# A nanobody interface with Yarrowia YALI0D11125p

Target, YALI0D11125p from Yarrowia: MSFPTTPRINSGLLGDFYGKTVRIIGKVESQDGEIVNLDANGPVKVKSDGSDYVVGHFYEVVGKVEGSDQIVGLTATDFGENINPEQVKKLVGYCQKFPSVFGEA

Starting nanobody: QVQLVESGGGLVQAGGSLRLSCGASGTISRISAVGWYRQASGKQRELVASIYRNGGTEYADSVKGRFTISRDNAKNTVYLQMNSLKPEDTAVYYCKADERSYGGAEDYWGQGTQVTVSS

In silico complex, binder last:
């Protein structure tokens, strides 16, 4: 018996989940050493856990948020090249709106 | 656009305290994090502390236990309380706001405020 406890988010929500484990679906744009540059409705840097990523493929990365643009990757699942970006948006759950660090606009 | 204004810097003796303020003005959009960075003469700018939208905080090892970052969202202000100051804390301190919105990522920087710690 398991319960989903890891939210699926995109780039814009990283600050809402600092210090938490999240799931991010995005397309690998490049890899520079340990850093994988992922496009998940905006840029996300994934610090690799030893996994090799294929540029041009979509992945779901489970990782811990360590910055406003960065996660430390724990695991990743390769979804290949044939993912419709609109399908990715639908896979990302609807997030709760949180006030900004400076309050509501 | 967002403008960030730092204040609270100055000259202080070692062991003393200062509180820096970072006030935001202009059209506030989605800010995901605010951080304090510092740059000592001849060195690279380094992260000192950050506060994230969910309230999480992060500190450089060199300041843990001495510095505290906090926020007052009603005033659009983030504070850095600096205690037990040492000469090596001497630097220009900059406030940075990380805006993350749909389709974009923007960073905003303040002008910096000088902190000088005398022995």
């Amino acid at each position: 018996m398991s319960f989903p406890t890891t939210p699926r988010i995109n780039s814009g929500l990283l600050g809402d989940f600092y210090g938490k484990t999240v799931r991010i679906i995005g397309k690998v744009e490049s890899q520079d050493g340990e850093i994988v540059n992922l496009d998940a409705n905006g840029p996300v840097k994934v610090k690799s856990d030893g996994s090799d990523y294929v540029v041009g493929h979509f992945y779901e990365v489970v990782g811990k948020v360590e910055g406003s643009d960065q996660i430390v990757g724990l695991t990743a699942t390769d979804f290949g090249e044939n993912i419709n970006p609109e399908q990715v948006k639908k896979l990302v759950g609807y997030c709760q709106k949180f006030p900004s660090v400076f309050g509501e606009a | 656009q967002v403008q960030l204004v730092e204040s609270g810097g100055g000259l202080v003796q070692a062991g003393g305290s200062l509180r820096l303020s970072c006030g935001a003005s202009g059209t506030i959009s989605r800010i995901s994090a605010v951080g304090w960075y510092r740059q000592a003469s001849g060195k690279q700018r380094e992260l000192v502390a950050s506060i994230y939208r969910n309230g999480g905080t992060e500190y450089a090892d060199s300041v843990k236990g001495r510095f505290t970052i906090s926020r007052d969202n009603a005033k659009n202000t983030v504070y850095l309380q600096m205690n037990s100051l040492k000469p090596e804390d001497t630097a220009v301190y900059y406030c940075k706001a990380d805006e993350r919105s749909y389709g974009g990522a923007e960073d905003y920087w303040g002008q910096g405020t000088q902190v000088t710690v005398s022995s």

The site centres on a target helix containing G12, G15 and D16, and on the loop residue Y18 just beyond it. Nearby lie target N41 and P43, the G67–S68 loop, and K89 on another helix. The starting nanobody meets this surface with CDR2 and CDR3, while parts of its framework, CDR1 and CDR2 touch the target's C-terminal segment, F98 to G103. Numbering is sequential along each chain and follows no antibody scheme.

All structures and binding effects here are computed, and only experiments could confirm them. Each mutant carries one or two swaps in the nanobody and is compared with the template, the best design up to that point.

## CDR2 and the tip of CDR3

The first swap, Y52L, replaces a CDR2 tyrosine that rests against target Y18, G67 and S68. Predicted affinity is much lower, and the template stays. The mutant has no reliable docked position, perhaps because leucine cannot cover this surface as a flat ring does.

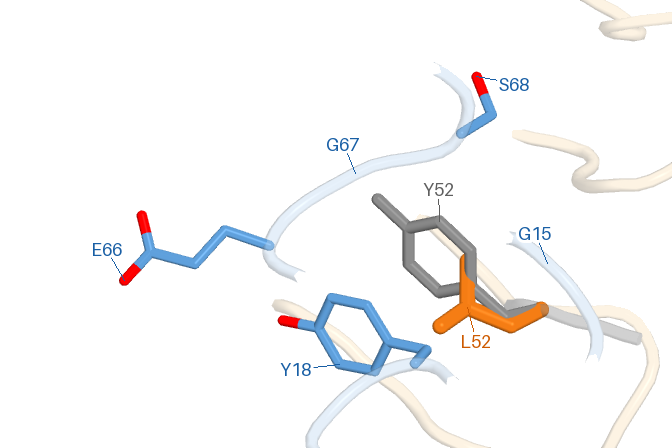
Y52L overlaid on the template's pose near target Y18, G67 and S68, with the old side chain gray, the new one orange and target residues blue. Only one of the repeated predictions is pictured each time, with dashes for its possible hydrogen bonds; the text goes by what most predictions agree on, which may be fewer bonds.

The next mutant combines Y52F, at the same site, with R100E, replacing a CDR3 arginine that touches target G12. It underperforms badly in silico and is dropped. Its placement is also uncertain. Either the missing hydroxyl or the reversed charge could be responsible.

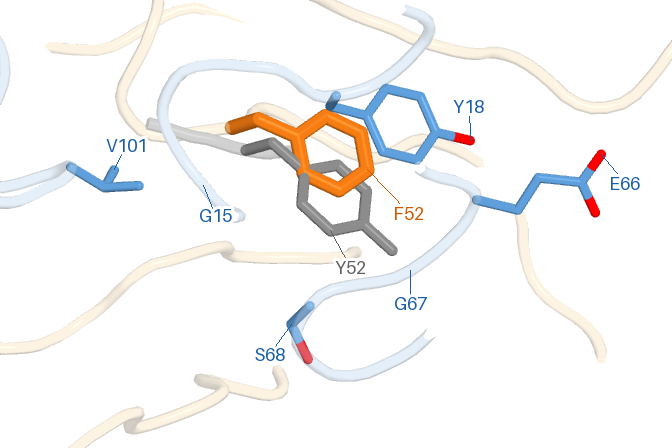
Y52F beside target Y18, G67 and S68.

In CDR3, Y102 lies against target N41 and hydrogen-bonds to target K89. With Y102S, predicted affinity is essentially unchanged, so the template stands. Serine gives up K89 but hydrogen-bonds to N41, and binder R100 gains a bond to the backbone of target S11. Gains and losses may cancel, and the ring appears dispensable.

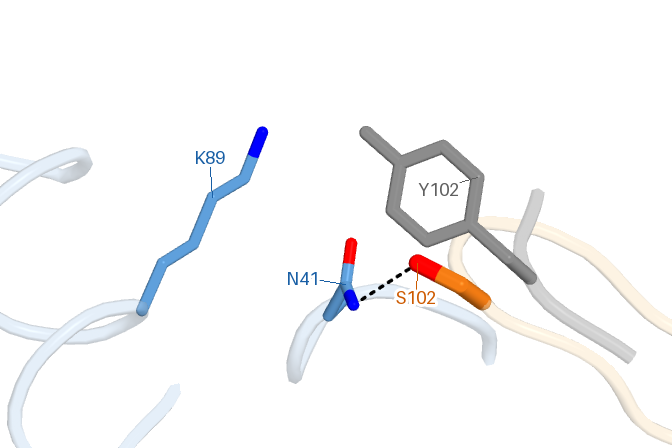
Y102S with target N41 and K89.

N54H alters a CDR2 asparagine that touches target D16 and Y18 and hydrogen-bonds to the backbone at G15 and Y18. This mutant is expected to be a far weaker binder and is discarded. No dependable pose emerges, suggesting that a ring fits poorly so close to the target's main chain.

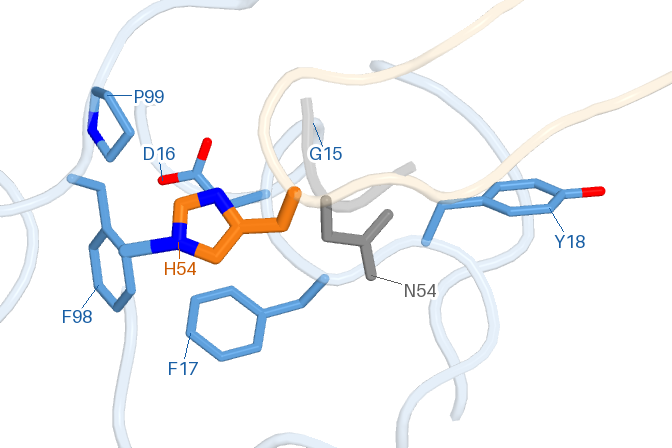
N54H near target G15, D16 and Y18.

Y102D again replaces the tyrosine that meets target N41 and K89. Predicted affinity is higher, and the mutant becomes the template. Aspartate hydrogen-bonds to N41, while binder I31 and R71 gain bonds to target S100 and V101, respectively. Serine also bonded to N41, so that bond alone cannot explain the gain. A negative charge near K89 may help, although this model shows no salt bridge.

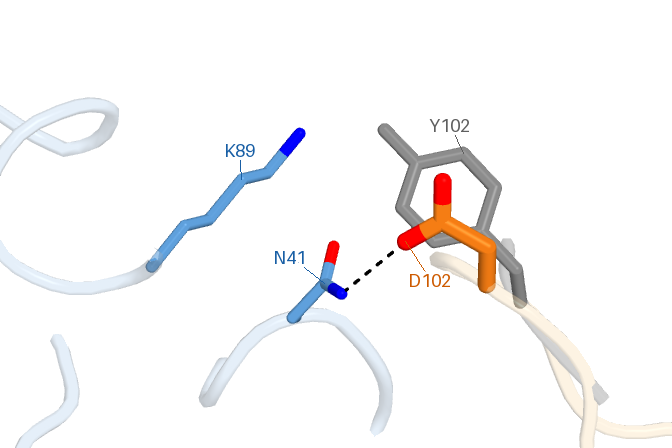
Y102D with target N41 and K89.

## CDR1 and the target's C-terminal segment

Binder I31 leans on target F102 and hydrogen-bonds through its backbone to target S100 and V101. The swap I31L is predicted to boost binding and is carried forward. Leucine makes no lasting target contact, and the nanobody shifts, releasing its L4 and A24 from target F102. Binder S32 now bonds to the backbone of target G15, and binder D102 forms a salt bridge with target K89. The benefit probably comes from this repositioning.

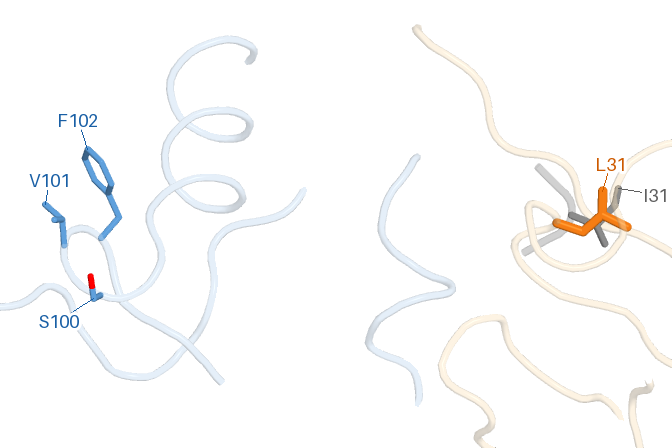
I31L with target S100, V101 and F102.

## Around target Y18 and N41

In the shifted pose, binder N54 touches target D16 and hydrogen-bonds to the backbone at G15, D16 and Y18. N54T is predicted to diminish binding sharply and is not kept. The complex cannot be placed with confidence. Threonine is polar, but it branches near the backbone and lacks the amide that probably anchors this loop.

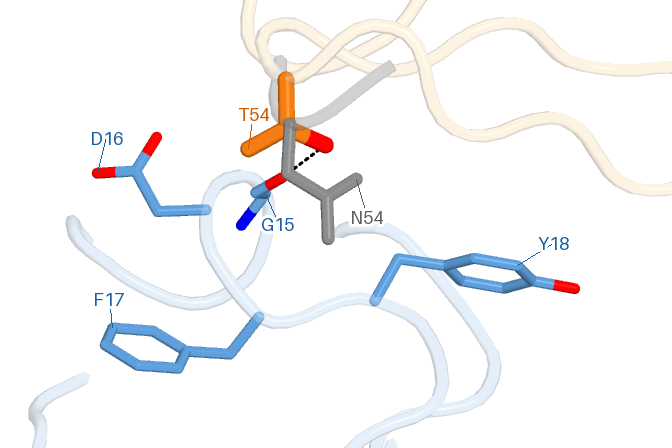
N54T near target G15, D16 and Y18.

E58Y and S101T are made together, at binder positions that only graze target Y18 and N41, respectively. The double mutant outperforms the template in silico and replaces it. Both new side chains remain peripheral, while binder R100 trades contact with target L14 for S11. These small changes do not clearly explain the gain, and neither swap can be credited alone.

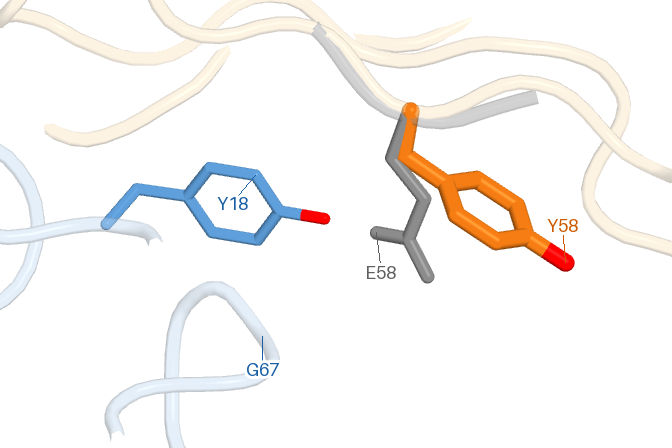
E58Y with target Y18 and G67.

D102G removes the binder side chain that hydrogen-bonds to target N41 and pairs with target K89. Predicted affinity is lower, so aspartate stays. Glycine holds no steady contact, binder G103 loses its backbone bond to N41, and binder R100 loses its packing against target S11 and G12. The aspartate seems to steady the surrounding loop.

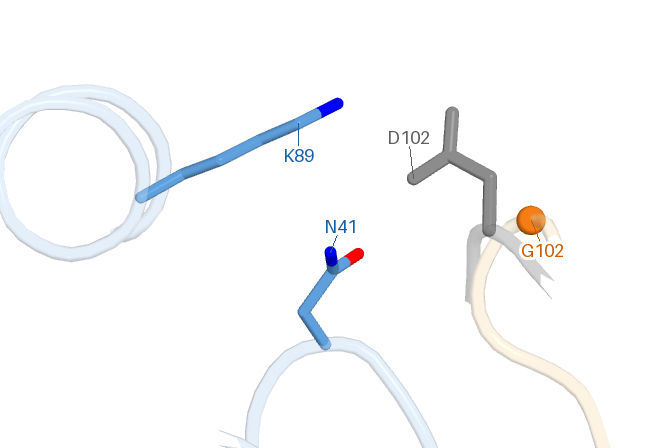
D102G with target N41 and K89.

N54R puts a long, positive side chain in place of the asparagine bonded to the target backbone at G15, D16 and Y18. The mutant is expected to bind far more weakly and is set aside. Arginine forms a salt bridge with D16, but the backbone bonds vanish and binder Y52 loses touch with target S68. The new charge pair apparently cannot repay those losses.

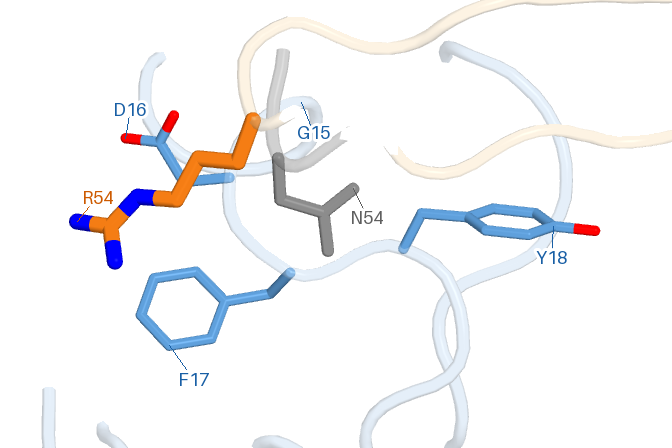
N54R near target G15, D16 and Y18.

Binder T57 only brushes target Y18. T57S performs about the same in silico, and the template is retained. Serine is just as marginal, so the missing methyl group probably contributes little.

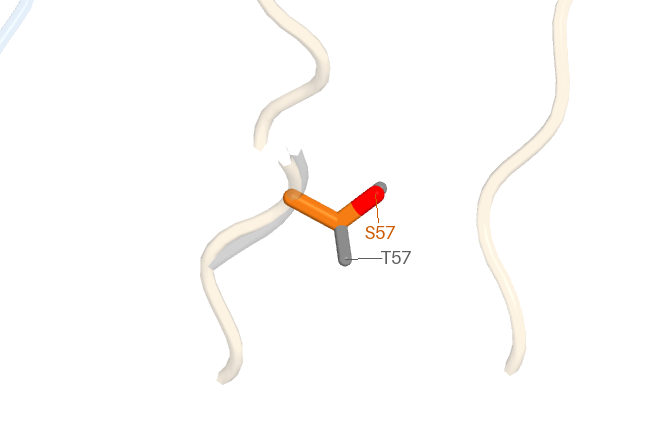
T57S, with no target residue close enough to be drawn.

N54S shortens the side chain that bonds to the target backbone at D16 and Y18. Predicted affinity is lower, and N54 remains. Serine preserves the main-chain bond to G15 and the contact with D16, but loses the other backbone bonds. Its small size may explain why it costs less than histidine, threonine or arginine, though it cannot stand in for the amide.

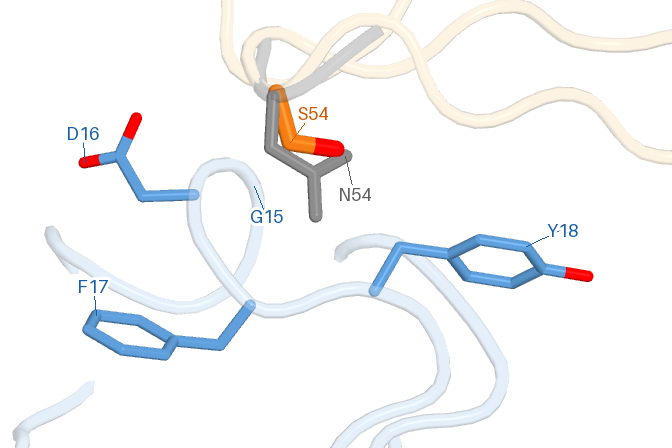
N54S near target G15, D16 and Y18.

## The target's G67–S68 loop and the CDR3 contacts

Y52M substitutes a flexible chain for the ring lying against target Y18, G67 and S68. It underperforms by a wide margin in silico and is rejected. Methionine touches the same residues, so the contacts alone do not explain the drop. As with leucine, the missing rigid, flat surface may matter.

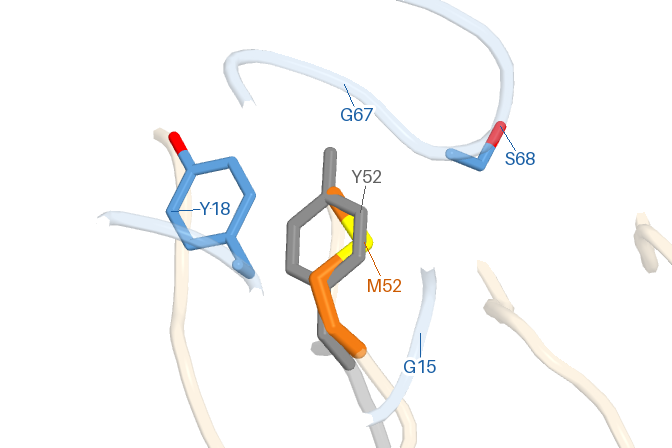
Y52M beside target Y18, G67 and S68.

Y52W enlarges that ring, and the accompanying G56M adds a side chain where the binder scarcely reaches target Y18. The pair is predicted to diminish binding, leaving the template in place. Methionine now contacts Y18. Tryptophan keeps Y18 and S68, loses G67 and reaches target L14 and G15, while binder D98 and R100 lose their hydrogen bonds to S68. Added bulk may disturb this polar network, but the two effects cannot be separated.

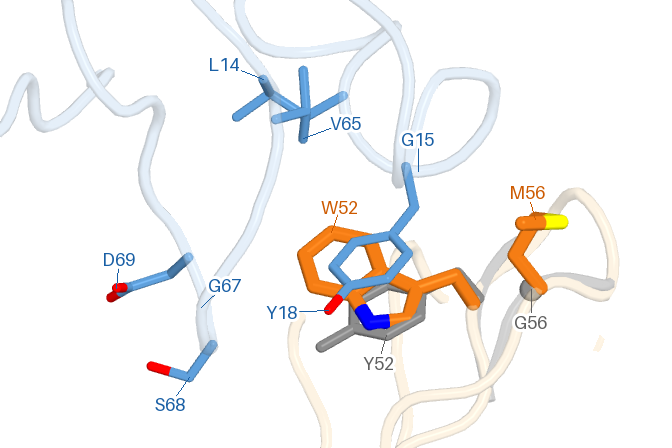
Y52W and G56M near target L14, G15, Y18, G67 and S68.

D102T offers a neutral hydroxyl in place of the carboxylate that engages target N41 and K89. The mutant is expected to be a weaker binder and is not adopted. Threonine only skims N41 and makes no salt bridge. Together with the serine and glycine results, this suggests that the charge is useful and small size alone is not enough.

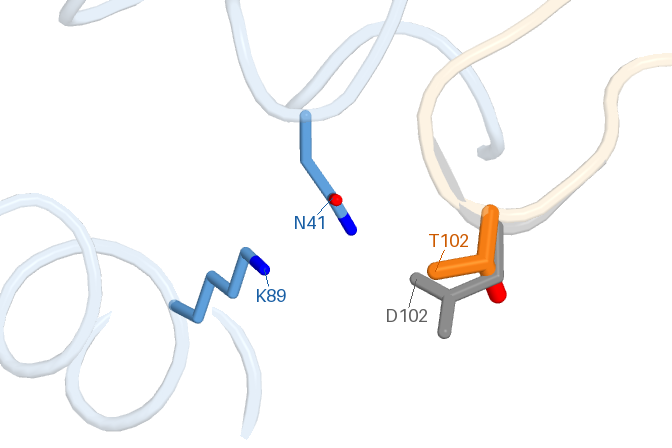
D102T with target N41 and K89.

Binder D98 touches and hydrogen-bonds to target S68. D98E keeps the charge and adds one methylene group. Predicted affinity is much lower, so D98 stays. Glutamate makes the same contacts, which leaves the loss unexplained, although its extra length may strain the local geometry.

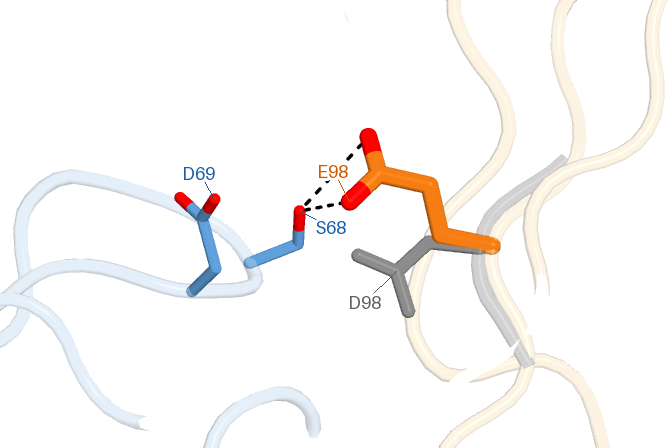
D98E with target S68 and D69.

Another mutant pairs D98Y, at this S68 contact, with R53K. Binder R53 lies against target G15 and D16, hydrogen-bonds to the backbone at G12 and G15, and forms a salt bridge with D16. The combination is predicted to diminish binding severely and is discarded. No trustworthy pose is found. Lysine offers fewer hydrogen-bond donors and tyrosine is much larger than aspartate, so either swap could be at fault.

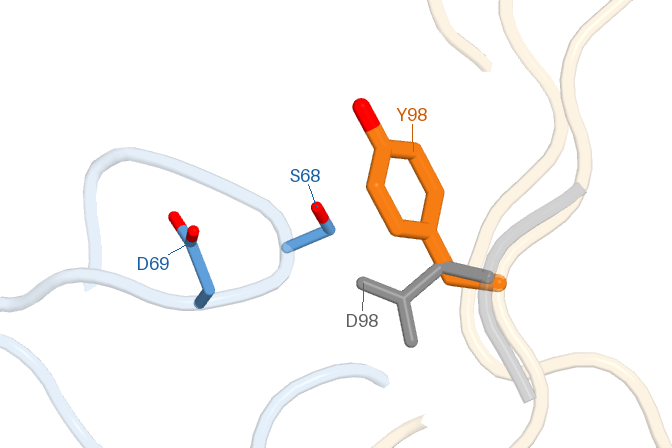
D98Y overlaid on the template's pose near target S68 and D69.

## What the target favors

The best design carries I31L, E58Y, S101T and Y102D. Its predicted affinity is much higher than that of the starting nanobody, and its interface is modelled with confidence.

Final nanobody: QVQLVESGGGLVQAGGSLRLSCGASGTISRLSAVGWYRQASGKQRELVASIYRNGGTYYADSVKGRFTISRDNAKNTVYLQMNSLKPEDTAVYYCKADERTDGGAEDYWGQGTQVTVSS

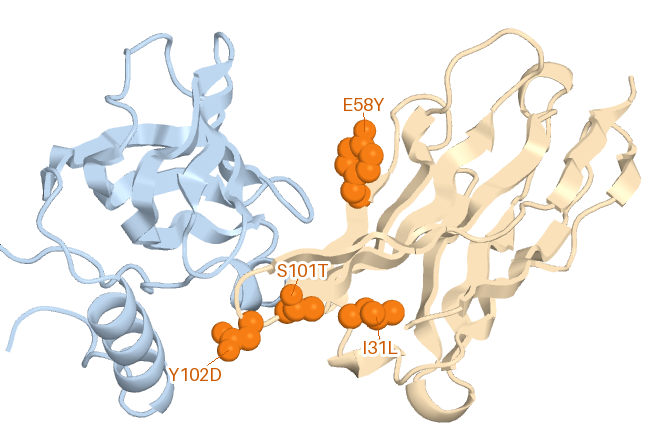
The final complex, with the target pale blue, the binder pale orange and side chains that differ from the start shown as orange spheres.

The predictions favor a binder that hydrogen-bonds to the exposed backbone from target G12 to Y18. Binder S32, R53 and N54 do this, with R53 also pairing with target D16. Asparagine is preferred at 54 over every alternative tried. Beside it, tyrosine is favored at 52, covering target Y18, G67 and S68.

In CDR3, the models favor short acidic side chains: D98 for target S68, and D102 for target N41 and K89. Binder R100 spans target S11, G12, P43, S68 and D69, while binder G103 and A105 meet N41 and P43. Both R53 and R100 look important, but neither is tested alone.

At the edges, leucine is favored at binder position 31, even though it gives up contact with the target's C-terminal segment. Y58 and T101 are supported only as a pair, and position 57 accepts serine or threonine. The predictions argue against aliphatic replacements at 52, losing the amide at 54, lengthening the acid at 98 and removing the charge at 102.